How does a small protein get a grip on a surface that offers few charges or polar side chains to pair with? That is the problem posed by this site on an ester cyclase from the Terrabacteria group, where loops and a stretch of helix present mostly aromatic rings, leucines and prolines.

The target sequence is: MAGNESRNKETVRRFYEEVANQGRLELIDEMAVPDHVEHNPFPQQSQGAEGLKQRVTMVRAAFNPRFTIEHLIAEGDQVAVMWSNRGTHVGDWFGFAPTGKEINTHGVDIHLLRDGRLAEHWDVVDLLDFLTKVGVLPTPPATARSQR

The binder, a 69-residue minibinder, starts as: MKMSFKELLELYGISIIEVVKTEKFKEFFKDVPYDDFDNLSDEDIEDYYEKADQLPEIALYQLVAAANK

The predicted pose of the binder on its target:
């Protein structure tokens, strides 16, 4: 299990570069297991490799993304990815109408792989920062951290 | 890290009453029977917060946006 970290990193790198950035969704059929598990699904996202295709389709339609891998760490069958996404808010994002603004969002994904194929996914995304910067949510009211 | 729905409403200065009146709230919680919005018990409010915290994070922001109109 532990001896496949380099292959696992390559699979994950190809997912961001070829699938997310270039839209080659057909590669998911070879890169992911059919019973892929999403732990942080978008609204209306199905489970399985087909759900992963739906997820990428939604992100691409909303943002026309350009993901950059900032850090890539593998241990055993898990790969952690710290990424940035430089795209443009060009499509609907769950009811937030497109603003046309450039985005620079950040997040962390964790992938569990099984025999070199994507099997499970978790993420954390700095979503509030994104939504406030594109203007679809107001900047939160100023709060007193100390009396000034 | 995911902020709780209660914390998110406090951050924006939005009352839960404003949220439960929105069409977006009814979309996520279709069969919530409210006879009087001003008379929600503390137990009803806590149940609502608990259920909202089970939604995807983006759904919480949809609720905030709907209430902040």
């Amino acid at each position: 299990m532990a001896g496949n970290e380099s292959r696992n990193k390559e699979t994950v790198r190809r997912f961001y570069e070829e699938v997310a950035n270039q839209g080659r969704l057909e590669l998911i059929d070879e890169m992911a297991v059919p019973d892929h598990v999403e732990h942080n699904p978008f609204p209306q996202q199905s489970q399985g490799a087909e759900g992963l295709k739906q997820r990428v389709t939604m992100v691409r339609a909303a943002f026309n993304p350009r993901f950059t891998i900032e850090h890539l760490i593998a241990e055993g069958d898990q790969v952690a990815v710290m990424w940035s996404n430089r795209g443009t808010h060009v499509g609907d994002w769950f009811g937030f109408a497109p603003t046309g603004k450039e985005i620079n969002t950040h997040g962390v994904d964790i992938h569990l792989l099984r025999d070199g194929r994507l099997a499970e996914h978790w993420d954390v995304v700095d979503l509030l920062d994104f939504l406030t910067k594109v203007g679809v949510l107001p900047t939160p009211p100023a709060t007193a951290r100390s009396q000034r | 890290m995911k902020m709780s729905f209660k914390e998110l409403l406090e951050l924006y200065g939005i009352s839960i009453i404003e949220v439960v009146k929105t069409e977006k709230f009814k979309e996520f919680f279709k069969d919530v029977p409210y006879d009087d919005f001003d008379n929600l018990s503390d137990e009803d409010i806590e149940d609502y917060y608990e259920k909202a915290d089970q939604l995807p994070e983006i759904a919480l922001y949809q609720l905030v946006a709907a209430a902040n109109k």

All structures and effects on binding described here come from computer prediction, not from experiments at the bench. Each round makes substitutions in the parent, meaning the best binder so far. Residues belong to the binder unless identified as the target's.

Round 1 makes E10D, shortening an acidic side chain in helix 1. The starting design has no reliable placement on the target, so E10 has no known partner. The substitution appears inconsequential for predicted binding. The variant is also unplaced, which leaves no contacts to interpret, and the starting design remains the parent.

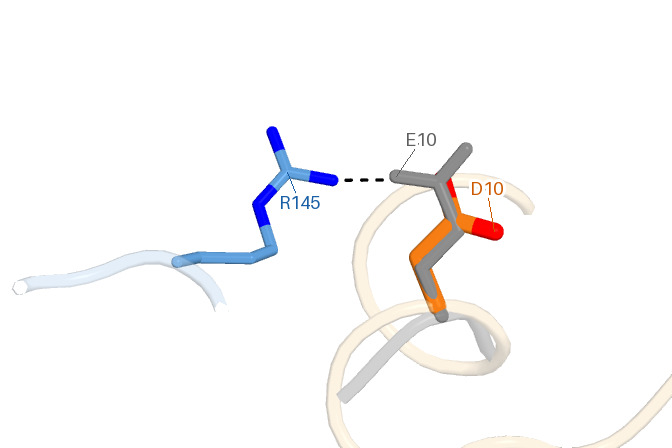
E10D near target R145, with the old side chain in gray, the new one in orange and the target in blue. These views use one predicted model apiece and draw its polar contacts as dashes; the text follows the consensus of the predictions, so the two can differ.

Round 2 makes I58L+Q62F in helix 5, again with no established contacts to begin from. Predicted binding strength is higher than for the parent, and the variant takes its place. The binder now has a defined position: L58 lies against target F42, P43, W93, L127 and L131, while F62 meets target P43, W93, F94 and F96. Four residues apart, the two share a face of the helix. Trading a polar amide for a ring plausibly suits this aromatic cluster, and leucine may fit better than β-branched isoleucine, but their contributions cannot be separated.

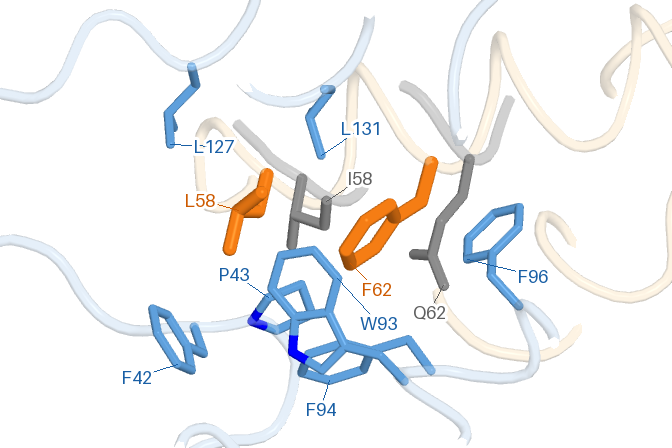
I58L+Q62F with target F42, P43, W93, F94, F96, L127 and L131.

Round 3 makes Y12T+N68V. In helix 1, Y12 rests on target L128, P138 and P140 and hydrogen-bonds to the backbone of that P138, which N68 in helix 5 also touches. The predicted consequence for complex formation is a large loss, and the parent stays. The variant has no dependable placement. Threonine is probably too short to supply either the ring's packing or its hydrogen bond, though valine, a poor helix former, may share the blame.

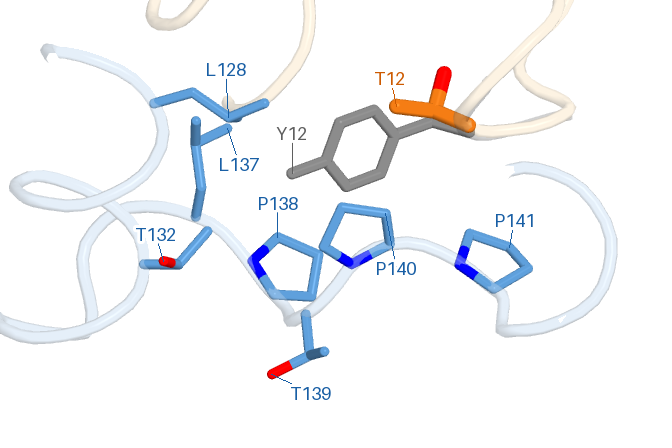
Y12T overlaid on the parent's pose, with target L128 and L137 through P141.

Round 4 makes E10D+N68L. E10 has no consistent partner, and N68 sits against target P138. Taken together, the substitutions appear to favor binding in the model, and both are carried forward. D10 touches target S146 and hydrogen-bonds to the backbone of target Q147, L68 keeps the proline contact, and K69 now reaches target F96. Leucine is a natural partner for a proline ring and is comfortable in a helix. Either substitution could be responsible, since round 1 tests E10D only in a binder with no settled position.

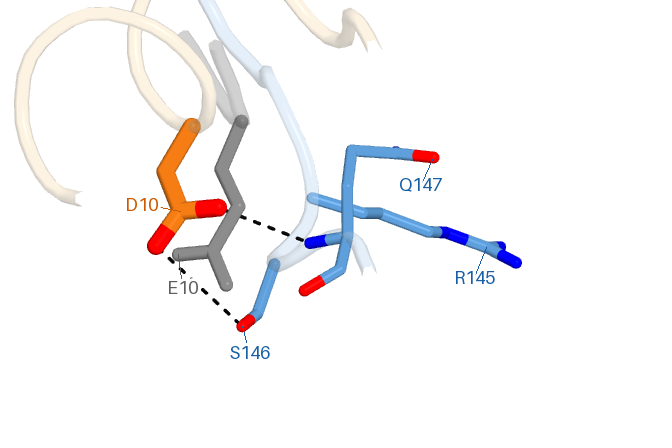
E10D with target R145, S146 and Q147.

Round 5 makes L40D+A59L. The loop residue L40 forms a backbone hydrogen bond to target R148, and A59 in helix 5 just grazes target P43. Given this pair, predicted binding drops sharply, so the parent is kept. No trustworthy complex remains to inspect. Leucine may be too bulky beside L58, or a charge at position 40 may unsettle the binder's own fold.

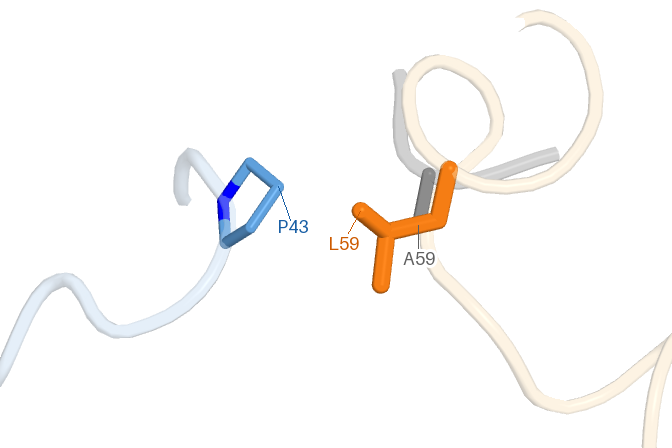
A59L with target P43.

Round 6 makes I16V+L58E. I16 in helix 2 brushes target R148, whereas L58 nestles among target F42, P43, W93, L127 and L131. The pair appears detrimental to predicted binding and is dropped. V16 keeps the same faint contact, but E58 loses target W93 and L131. This points toward position 58, because burying a carboxylate among nonpolar groups strips away its water without offering a compensating partner.

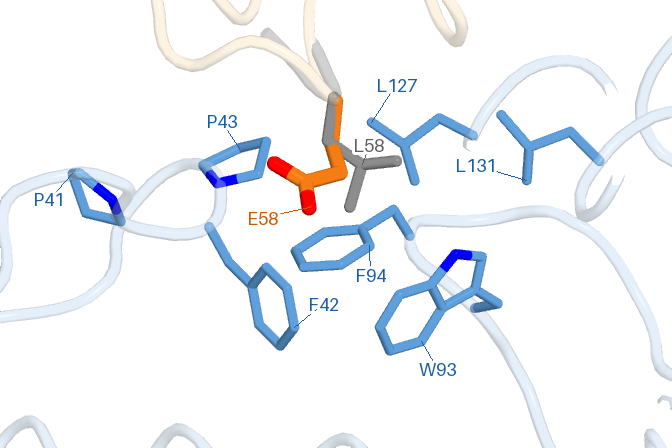
L58E with target F42, P43, W93, L127 and L131.

Round 7 makes G13L+Y49F+P56E. G13, in a loop, lightly touches target R145 and Q147. Y49 in helix 4 hydrogen-bonds to the backbone of target R148, and P56, just before helix 5, lies on target P41, F42 and P43. Predicted binding strength is far lower than for the parent, which stays. The binder loses its defined position, and each substitution offers a possible cause: less backbone freedom at 13, a missing hydroxyl at 49, or a charge against a nonpolar loop at 56.

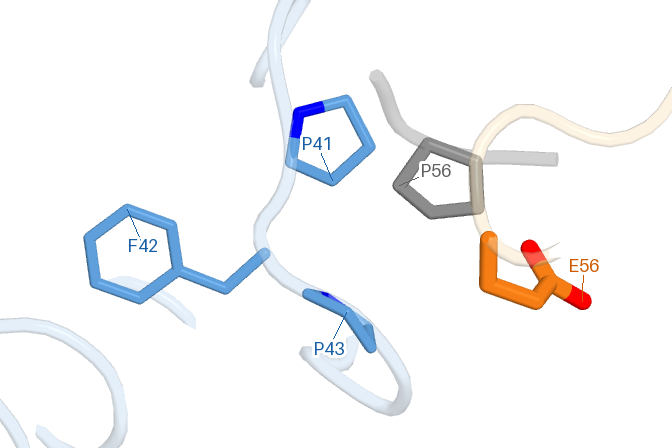
P56E overlaid on the parent's pose, with target P41, F42 and P43.

Round 8 makes D10E+Y12V. D10 contacts target S146 and Q147, while Y12 covers target L128, L137, P138 and P140 and holds its backbone hydrogen bond. The predicted consequence is a heavy loss, and neither substitution is kept. The variant cannot be placed with confidence. As in round 3, this accompanies a small β-branched residue at position 12, suggesting that the tyrosine's reach matters, although reversing E10D may also contribute.

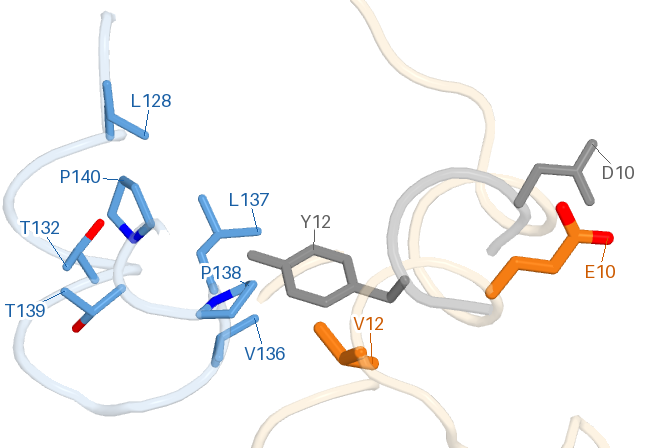
Y12V, from the D10E+Y12V variant, with target L128, L137, P138 and P140.

Round 9 makes E27D+V64I. E27 in helix 3 hydrogen-bonds to target Q44, and V64 in helix 5 touches target L137. Together they appear to disfavor binding in the model, leaving the parent unchanged. I64 retains the leucine contact, but D27 has no regular partner. Aspartate carries the same charge on a side chain one carbon shorter, so lost reach is the likeliest explanation, though a cost from the larger isoleucine is possible.

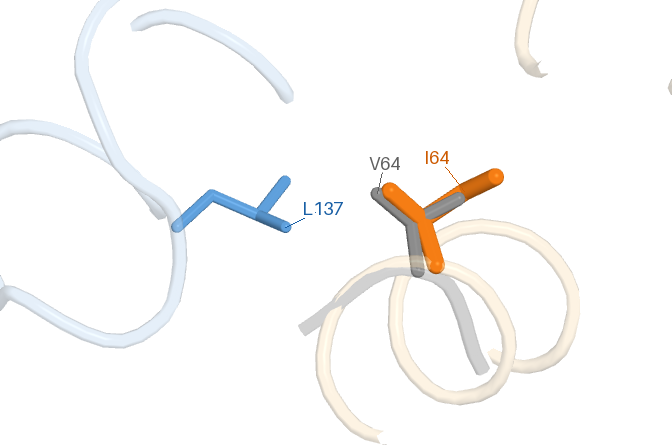
V64I with target L137.

Round 10 makes E57Y, at a position in helix 5 that leans on target L127. Predicted binding drops, and the parent stays. Y57 makes only glancing contact with that leucine. The flexible methylenes of glutamate may lie along it in a way that a rigid ring cannot, so a larger nonpolar surface need not mean better packing.

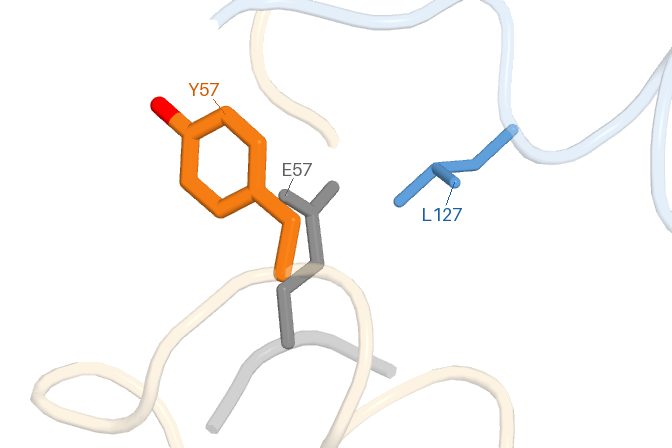
E57Y with target L127.

Round 11 makes S15T+L68P. The loop residue S15 skims target Q147, and L68 rests on target P138. The pair appears strongly detrimental to predicted binding and is discarded. No reliable arrangement of the complex survives. Proline is the more likely cause, since it lacks the amide hydrogen needed to continue helix 5 and also removes the leucine side chain.

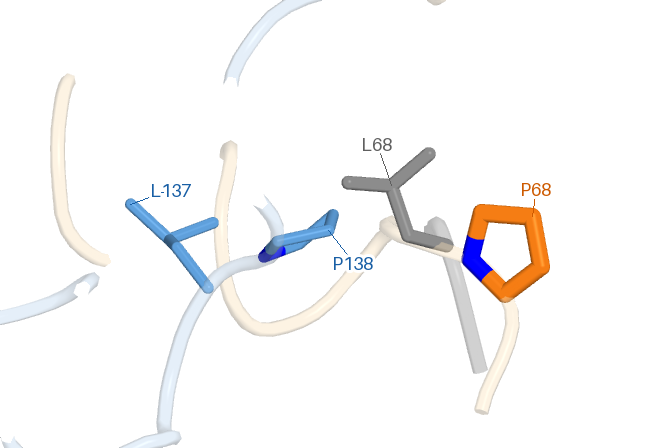
L68P overlaid on the parent's pose, with target L137 and P138.

Round 12 makes K2R+P33T+K69Q. K2 and P33 lie in loops with no lasting target contact, while the terminal K69 lies against target F96. Predicted binding strength is higher than for the parent, and all three are carried forward. R2 and T33 stay clear of the target, and Q69 touches the phenylalanine only lightly. The contacts do not explain the gain.

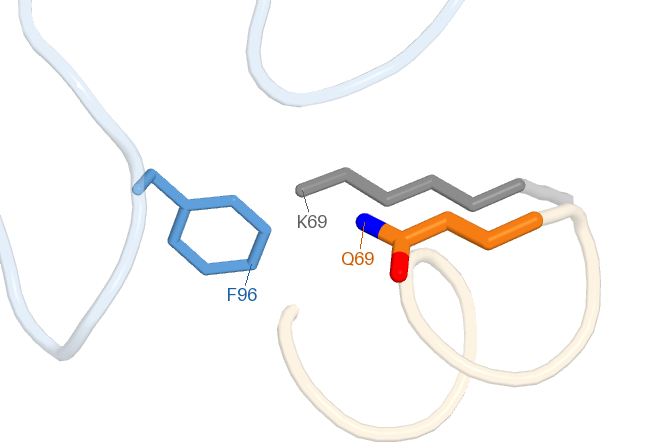
K69Q with target F96.

Round 13 makes F28Y in helix 3, where the ring sits against target P43. The predicted consequence for complex formation is a gain, and the variant becomes the parent. Y28 keeps the same contact, a familiar pairing of an aromatic face with proline. The benefit belongs to this one substitution, yet no new hydrogen bond to the target appears. The hydroxyl may simply suit a partly exposed position.

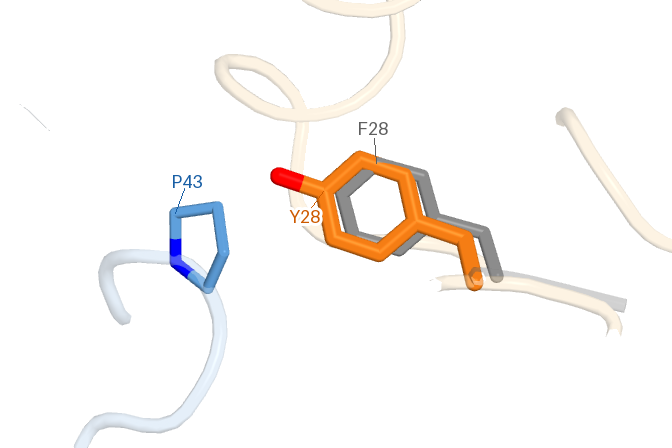
F28Y with target P43.

Round 14 makes I14L+Q54K, in a loop and in helix 4 respectively. Neither original residue consistently touches the target. The pair appears binding-neutral in the model, so the parent stays. The new side chains also remain outside the interface, which probably explains the tolerance. Nearby, L11 loses its contact with target L128 at no evident cost.

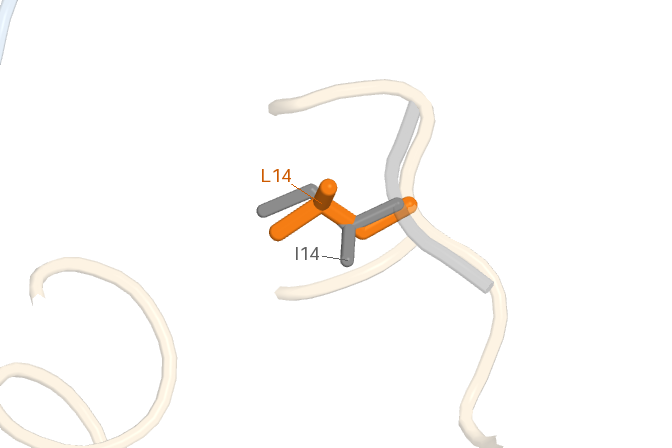
I14L, with no target residue close enough to be drawn.

Round 15 makes L11D+P56V+A66V. L11 in helix 1 contacts target L128 and P140, P56 lies on target F42 and P43, and A66 in helix 5 grazes target F96. Predicted binding falls steeply, and the parent is retained. The variant has no settled position. Aspartate brings charge to a nonpolar patch, losing proline may loosen the approach to helix 5, and valine may crowd or weaken that helix. Any of these could contribute.

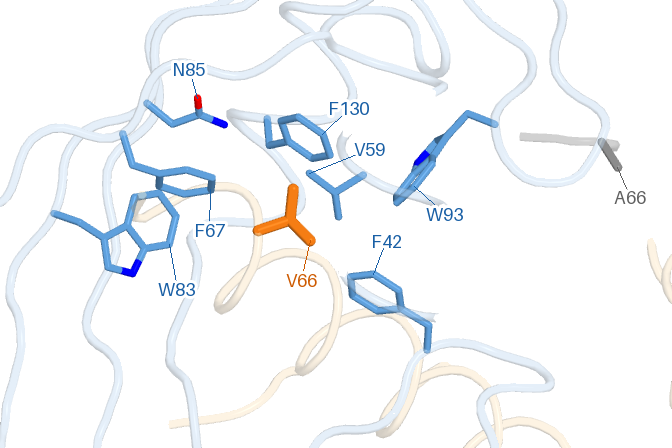
A66V overlaid on the parent's pose, with target residues including F42, W93 and F130.

Round 16 makes S15D, at a loop position that has no persistent target contact in the current parent. The substitution appears inconsequential for predicted binding and is not kept. D15 also stays off the target, and L11 again lets go of target L128. The charge is presumably accommodated in water, and this tolerance fits the suspicion that proline causes the loss in round 11.

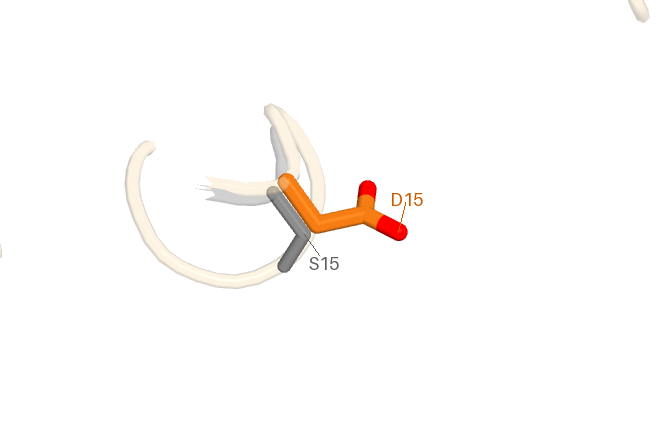
S15D, with no target residue close enough to be drawn.

Round 17 makes Y28F+P56V+V64P. Y28 touches target P43, P56 touches target F42 and P43, and V64 is in slight contact with target L137. Predicted binding strength is far lower than for the parent, which stays. The complex is no longer well defined. Y28F undoes an earlier gain, but F28 supports a defined complex in previous parents, so suspicion falls on the proline inside helix 5 and the removal of P56.

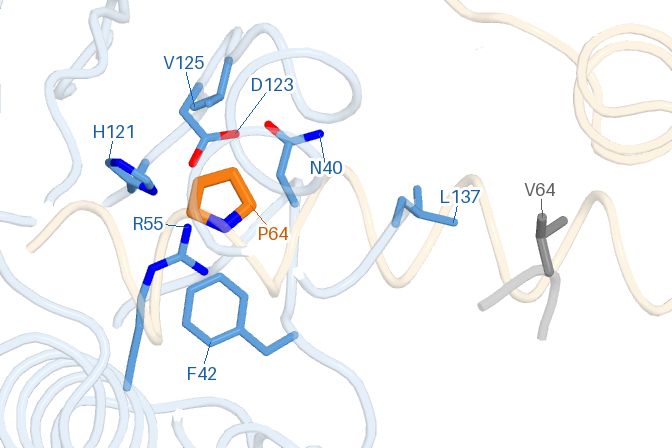
V64P overlaid on the parent's pose, with target residues including F42, V125 and L137.

The best design is therefore the one from round 13, carrying K2R+E10D+F28Y+P33T+I58L+Q62F+N68L+K69Q. It has a confidently modelled interface and is predicted to bind far better than the starting design.

Its sequence is: MRMSFKELLDLYGISIIEVVKTEKFKEYFKDVTYDDFDNLSDEDIEDYYEKADQLPELALYFLVAAALQ

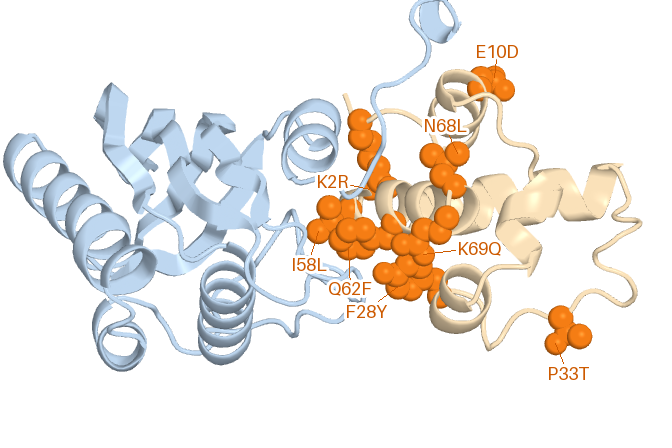
The final complex, with the target in pale blue, the binder in pale orange and side chains that differ from the start as orange spheres.

For this target, the predictions favor an unbroken helix 5 with a nonpolar face. A leucine at 58 and an aromatic ring at 62 engage the cluster around target F42, P43, W93 and F94. Y61, never varied here, covers target L127, L128, L131 and L137. Farther along, the small A65 meets target F96, V136 and L137, L68 rests on target P138, and Q69 lies against target F96.

Around that helix, the predictions favor tyrosine at 12 for packing and a hydrogen bond to the target's P138 backbone, with the nonpolar L11 beside it. They also favor tyrosine at 28 against target P43, glutamate at 27 to reach target Q44, and glutamate over tyrosine at 57. K24, also untested, hydrogen-bonds to the target's F94 backbone. Proline at 56 looks worth keeping, although it is only ever replaced alongside other residues.

The changes to avoid, judging mostly from combined substitutions, are charge in the nonpolar patches, proline within helix 5, and shorter side chains at 12 or 27. Positions 14, 15 and 54, away from the interface, appear more forgiving.